Substitutions in a minibinder against a Chryseobacterium cyclic nucleotide-binding domain-containing protein

Target sequence: MQIPDIKSFLHTAPHLFREVQYPAKKVLLEEGQVSANMFLVKSGALREYFYKDGKELTLEFITENQAVASFDSFVNGTPSDFLIETLEPSVVYELHYKAFRQLLENPGFQQTFNTLFYKRFSEISKRLMSFIKDSPQERYKQLLKKRPEILLRFPQHYIASYLGITSVSLSRIRNRR

Starting binder sequence: RRRFSPDQGRFFFTLFTAAFFRLAALAEIIIERRRRRKKKGDDGDDDEDNKDRFDRVMALAKKLFEFLSFFLSLLMKS

Backbone model:
């Protein structure tokens, strides 16, 4: 059975989304800020990350046709523990919380969102377990298998941060056979 | 009051089960890794900082909790 994706609602209810262009390296959500929006990427790329002891620790890359929010902040109005920043010039659709709540009253949207929510939850769970159980080589191998495009798209520094290793270690792993 | 659809109930159960097992596994593995570090001493692992890895694991666990709390709030309103 076909379920409308989030992009189909851009055409059905375009007034609920705001299209915005951002330059590279624009911080869309600061740590401690309350998030008012979910971001859907039309073109470009975003990074979700946090600071610890002066270091940026990258949690996720968000590319075309994907969405991101600092979810507790977005839903409950709490200060965000996470930052969201553009990695390249980007065009995003901003969906304000009130508009998101309005869309949730639509059964088709709710069903689509529930499906995507479960998939996202599963992906985060697997990533968490990978940091616990897998070696750096295994994490790199899984990234190469599942999302090879980001290895070519983003600077090694961000890839290394995403994998939880140093740039030197990433270069060493990439040079292994 | 509206009834939960069978699909929503299954989705909720799957989310709770996955979150619980993942968080429990996290705690056990972090504790076991600390014990292994103590026994073997500092191996000079150049691939990752154990503190940074712990912080990433905790951040991912927090995101899982946020997702679960939101989904539960949707079920409570229906």

All structures and binding effects here are predictions from modelled interfaces, not measurements.

Variant 1. Binder leucine 26 to asparagine and leucine 64 to phenylalanine. Leu26 packs against target Leu128 and Ile132, and Leu64 against target Phe121, Ile124 and Ser125. Predicted binding worsens with this pair, and the starting design remains the template. The variant has no reliably modelled binding position. A polar amide on a nonpolar surface or a crowded ring could be responsible.

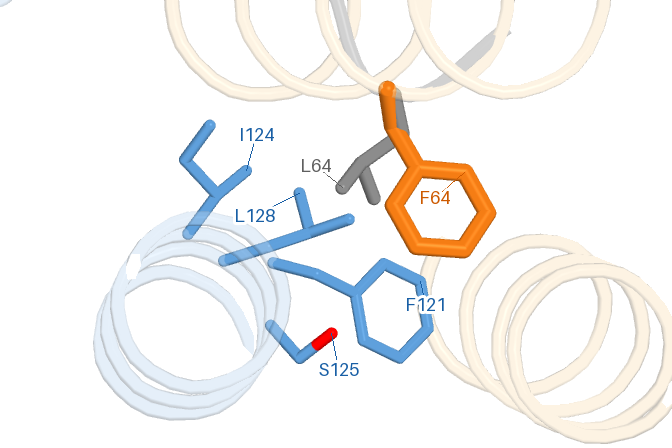
Leucine 64 to phenylalanine near target Phe121, Ile124, Ser125 and Leu128, with the old side chain gray, the new one orange and target residues blue. These views use one predicted model apiece and draw its polar contacts as dashes; only those that persist from model to model count as bonds in the text.

Variant 2. Binder arginine 22 to valine and arginine 56 to methionine. Arg22 grazes target Ser125 and Met129. Arg56 lies against target Leu57, Phe131 and Gly164 and hydrogen-bonds to the backbone of Thr58 and Ser161. The mutant is classed as affinity-enhancing in the prediction and becomes the template. Val22 meets target Leu128, while Met56 settles against target Phe50, Leu59 and Phe131. These largely hydrophobic surroundings plausibly suit uncharged side chains, though the credit cannot be divided.

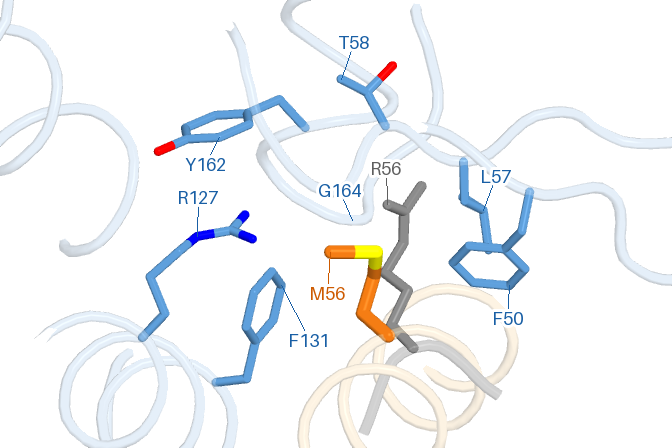
Arginine 56 to methionine, with target Phe50, Leu57, Thr58, Phe131 and Gly164.

Variant 3. Binder leucine 15 to methionine and lysine 77 to glutamine. Leu15 rests on target Phe121, and Lys77 sits near the like-charged target Arg101. Checked in silico, the pair looks like a wash, so the template stays. Met15 keeps the Phe121 contact and Gln77 has no stable partner. The repulsion removed was probably minor.

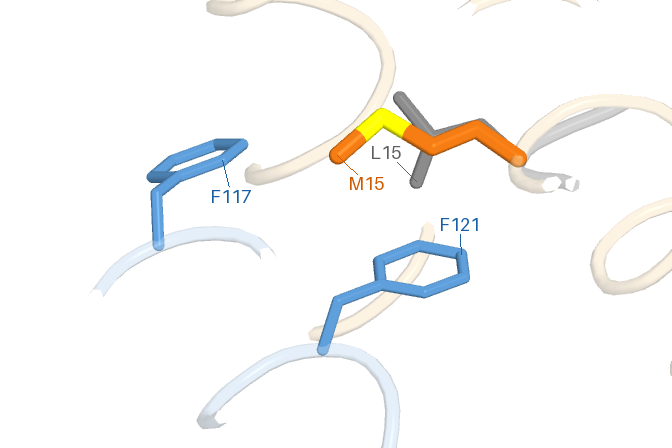
Leucine 15 to methionine, with target Phe117 and Phe121.

Variant 4. Binder glutamine 8 to leucine and leucine 64 to valine. Gln8 makes no lasting contact, while Leu64 touches target Phe121, Ile124 and Ser125. The computed change is probably neutral and is not kept. Leu8 also stays clear of the target, and Val64 retains only Phe121. A smaller nonpolar residue seems tolerable here despite its shorter reach.

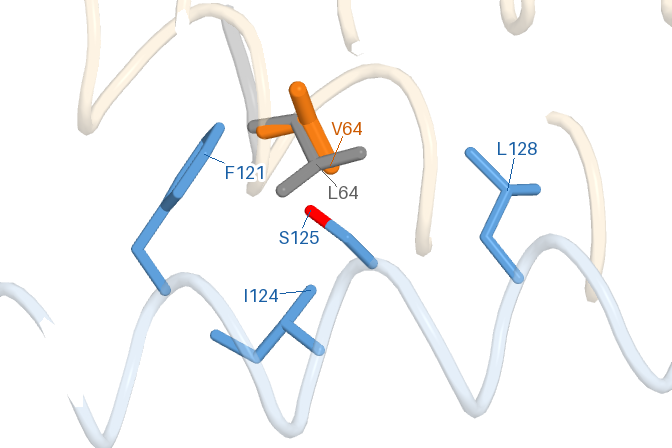
Leucine 64 to valine, with target Phe121, Ile124, Ser125 and Leu128.

Variant 5. Binder glutamine 8 to asparagine and lysine 51 to proline. Gln8 has no regular partner, and Lys51 forms a salt bridge with target Asp53. In predicted binding, the variant is on par with the template, which stands. Neither new residue engages the target, and the bridge from binder Asp45 to target Arg172 also disappears. These ion pairs appear to contribute little, perhaps because water competes for them.

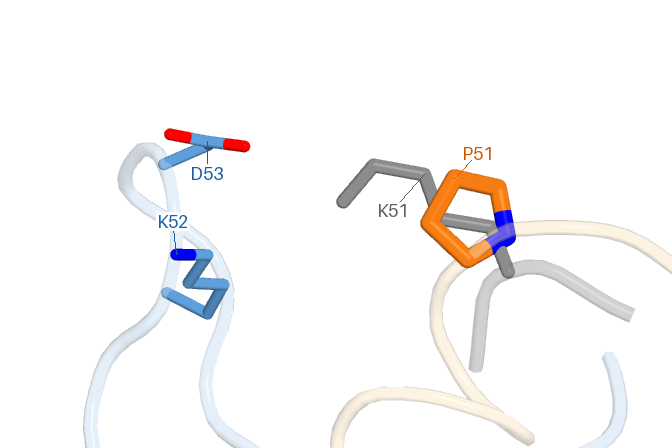
Lysine 51 to proline, with target Lys52 and Asp53.

Variant 6. Binder phenylalanine 11 to isoleucine and aspartate 52 to glutamate. Phe11 contacts target Phe117 and Tyr118. Asp52 pairs with target Lys55 and touches Leu57 and Gly164. Modelled binding holds with these substitutions, and neither is adopted. Ile11 keeps only Tyr118, while Glu52 preserves the salt bridge and the same partners. Both retain the old chemical character, which may explain the unchanged result.

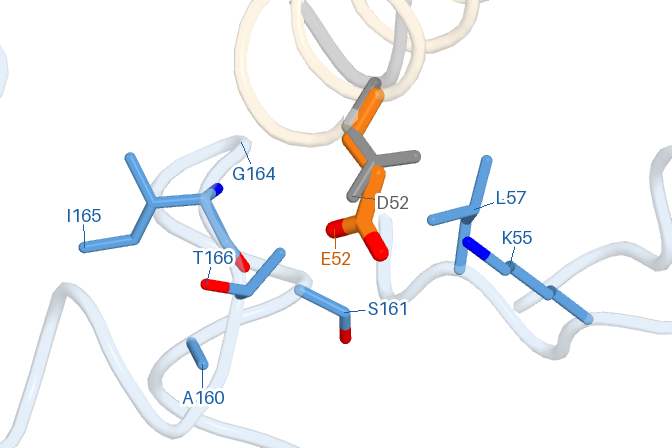
Aspartate 52 to glutamate, with target Lys55, Leu57 and Gly164.

Variant 7. Binder threonine 14 to valine and phenylalanine 71 to valine. Thr14 has no consistent contact, and binder Phe71 leans on target Phe117. The mutant is predicted to be affinity-neutral, leaving the template in place. Val14 reaches target Tyr118 and Phe121, and Val71 still touches Phe117. Binder Leu15, Val22 and Ala25 lose contacts, possibly offsetting the new packing.

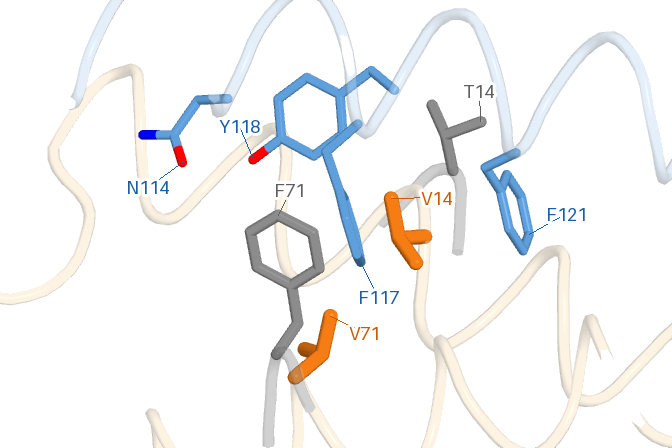
Threonine 14 to valine and phenylalanine 71 to valine, with target Asn114, Phe117, Tyr118 and Phe121.

Variant 8. Binder aspartate 52 to glutamate and phenylalanine 70 to leucine. Asp52 bridges to target Lys55, and Phe70 nestles among target Phe71, Val75, Phe113 and Phe117. In silico this looks like an even trade, and the template is unchanged. Glu52 lacks the salt bridge this time, and Leu70 keeps only Val75 and Phe117. Neither the bridge nor the full ring seems essential.

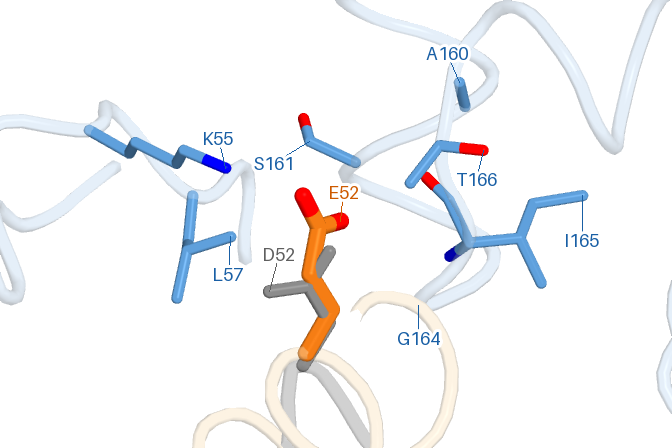
Aspartate 52 to glutamate, with target Lys55, Leu57, Gly164 and Thr166.

Variant 9. Binder threonine 14 to serine and leucine 60 to lysine. Thr14 has no settled partner, while Leu60 packs among target Ile124, Arg127, Leu128 and Phe131. The prediction marks this as probably a worse binder, and it is dropped. Ser14 touches target Tyr118. Lys60 hydrogen-bonds to the backbone of target Leu59 but loses Phe131 and brings its charge close to Arg127. A cation in this hydrophobic site is the likelier cause, although it is not tested alone.

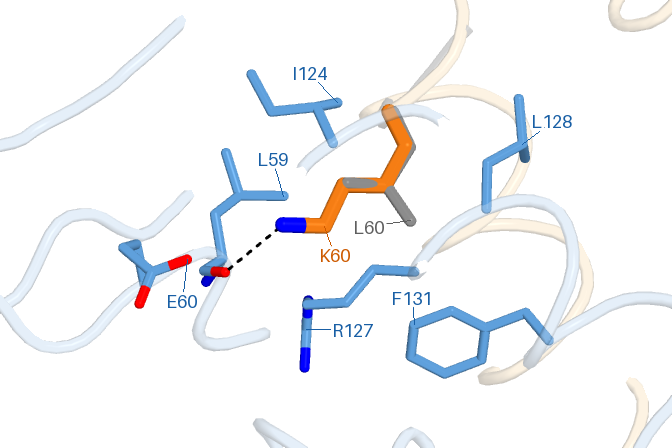
Leucine 60 to lysine, with target Leu59, Ile124, Arg127, Leu128 and Phe131.

Variant 10. Binder isoleucine 29 to tyrosine and glutamate 66 to glycine. Ile29 contacts target Ile132, and Glu66 lies near the acidic target Asp72 and Asp81. For binding the target, the variant is predicted to be superior to the template and replaces it. Tyr29 stays on Ile132, and Gly66 only brushes target Phe71 and Asp72. Relief of charge repulsion is a plausible reason, though the tyrosine may also contribute.

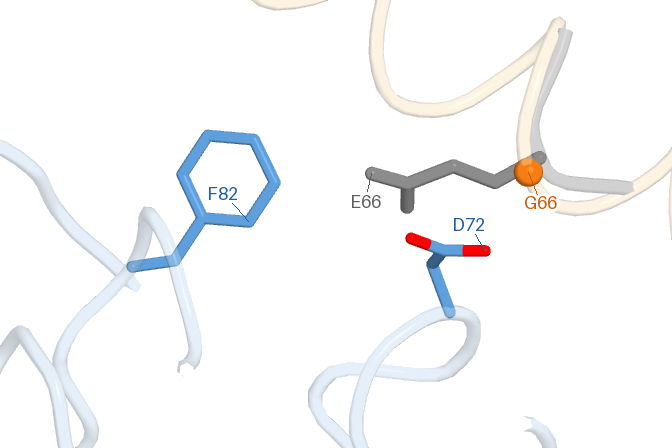
Glutamate 66 to glycine, with target Asp72 and Phe82.

Variant 11. Binder threonine 14 to lysine and leucine 15 to methionine. In the current template both touch target Tyr118, and Leu15 also meets Phe121. Predicted binding improves, and both substitutions are carried forward. Lys14 lies against Tyr118, and Met15 spans target Phe117, Tyr118 and Phe121. Binder Phe11 and Ala18 gain aromatic partners, and binder Asp7 hydrogen-bonds to target Gln111. The first helix may now sit more snugly. Met15 brought no gain in variant 3, so the benefit may depend on Lys14 or on the newer template.

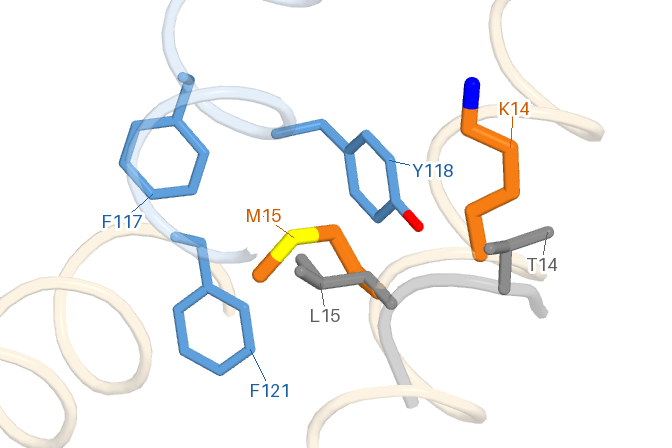
Threonine 14 to lysine and leucine 15 to methionine, with target Phe117, Tyr118 and Phe121.

Variant 12. Binder aspartate 52 to leucine and phenylalanine 67 to aspartate. Asp52 pairs with target Lys55, and Phe67 sits among target Phe71, Phe117, Arg120, Phe121 and Ile124. The computed classification is affinity-neutral, and the template is retained. Leu52 spreads across target Lys55, Leu57, Gly164, Ile165 and Thr166. Asp67 still touches Phe117 and Phe121 and forms a salt bridge with Arg120. These gains may compensate for the missing ring.

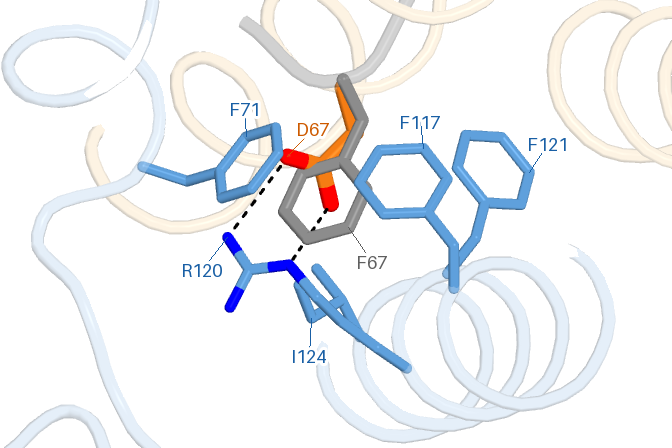
Phenylalanine 67 to aspartate, with target Phe71, Phe117, Arg120, Phe121 and Ile124.

Variant 13. Binder serine 69 to arginine and lysine 77 to glutamine. Ser69 skims target Asn76, and Lys77 now has no persistent contact. The in silico check shows no real difference, so neither is kept. Arg69 bridges to target Asp72 and packs against Asn76, while Gln77 grazes target Arg101. Binder Lys62 loses its bridge to target Asp81, perhaps cancelling the gain.

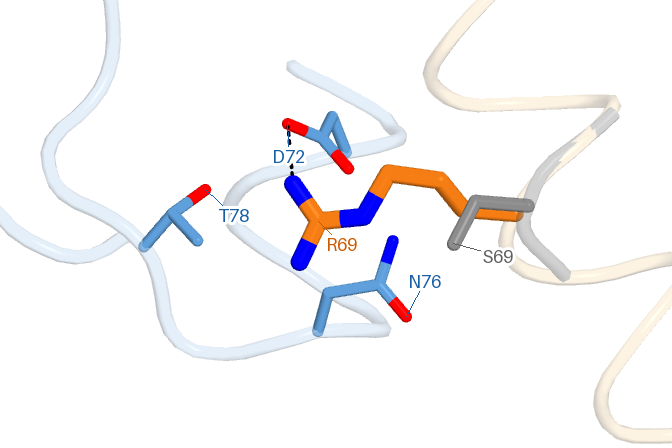
Serine 69 to arginine, with target Asp72, Asn76 and Thr78.

Variant 14. Binder phenylalanine 4 to leucine and serine 69 to arginine. Phe4, in a loop, has no steady partner, and Ser69 only just reaches target Asn76. This is probably a neutral change in modelled binding, and the template carries on. Leu4 remains unengaged, and Arg69 again pairs with target Asp72. With no other contact lost this time, the new bridge itself seems to be worth little.

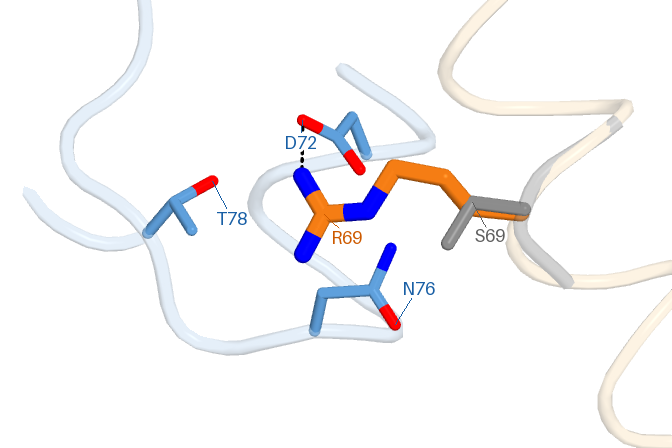
Serine 69 to arginine beside target Asp72, Asn76 and Thr78.

Variant 15. Binder arginine 53 to glutamine and leucine 64 to asparagine. Arg53 hydrogen-bonds to the backbone of target Phe131, close to the like-charged Arg139. Leu64 contacts target Phe121, Ile124, Ser125 and Leu128. The pair is expected to make binding inferior to the template's and is set aside. Gln53 packs against Phe131 without the hydrogen bond. Asn64 bonds to Ser125 but loses Leu128. Since valine was tolerated at 64, burying a polar amide may be the problem, though the lost backbone bond could matter too.

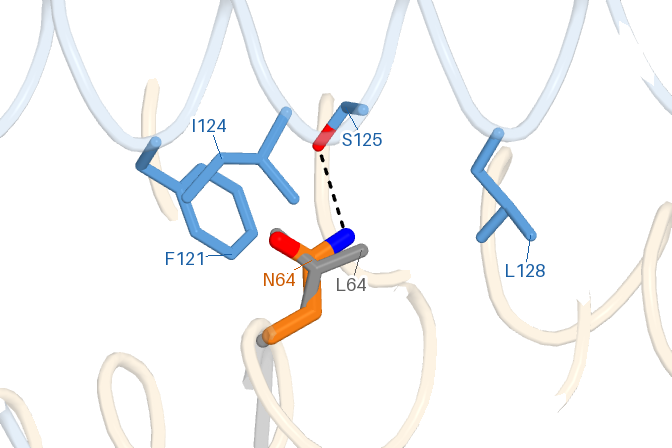
Leucine 64 to asparagine, with target Phe121, Ile124, Ser125 and Leu128.

The best design is variant 11, which carries Lys14, Met15, Val22, Tyr29, Met56 and Gly66. It is predicted to bind far better than the start, with a confidently modelled interface.

Final binder sequence: RRRFSPDQGRFFFKMFTAAFFVLAALAEYIIERRRRRKKKGDDGDDDEDNKDRFDMVMALAKKLFGFLSFFLSLLMKS

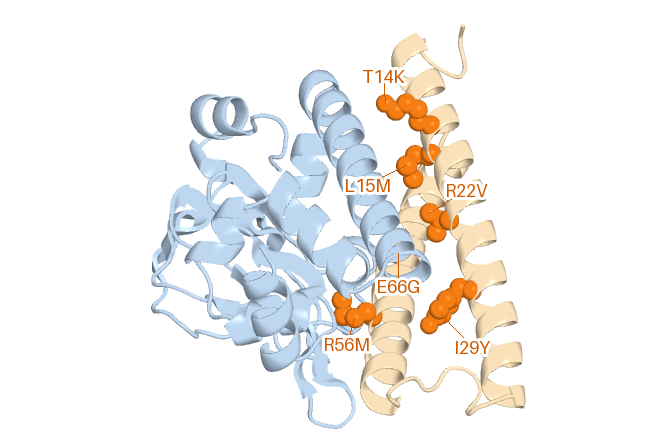
The final complex, with the target pale blue, the binder pale orange and side chains that differ from the start as orange spheres.

The predictions favor a binder that covers the target's hydrophobic helical surface from Phe117 to Ile132. On the binder's first helix, they favor Phe11, Met15 and the long Lys14 against the target's aromatic patch of Phe117, Tyr118 and Phe121, with valine at 22 and tyrosine at 29 further along. On the second, they favor methionine at 56 against target Phe50, Leu59 and Phe131, and aliphatic residues at 60 and 64. Binder positions 67, 70 and 71 add packing around target Phe117 but tolerate smaller side chains, even aspartate at 67 when paired with Leu52. Because every substitution came with a partner, individual preferences remain inferences.

The predictions argue against an acid at binder position 66 beside target Asp72 and Asp81, a positive charge at 60, and a polar or bulky residue at 64, with polarity at 26 also suspect. Adding or removing salt bridges at binder positions 51, 52 and 69 makes little predicted difference.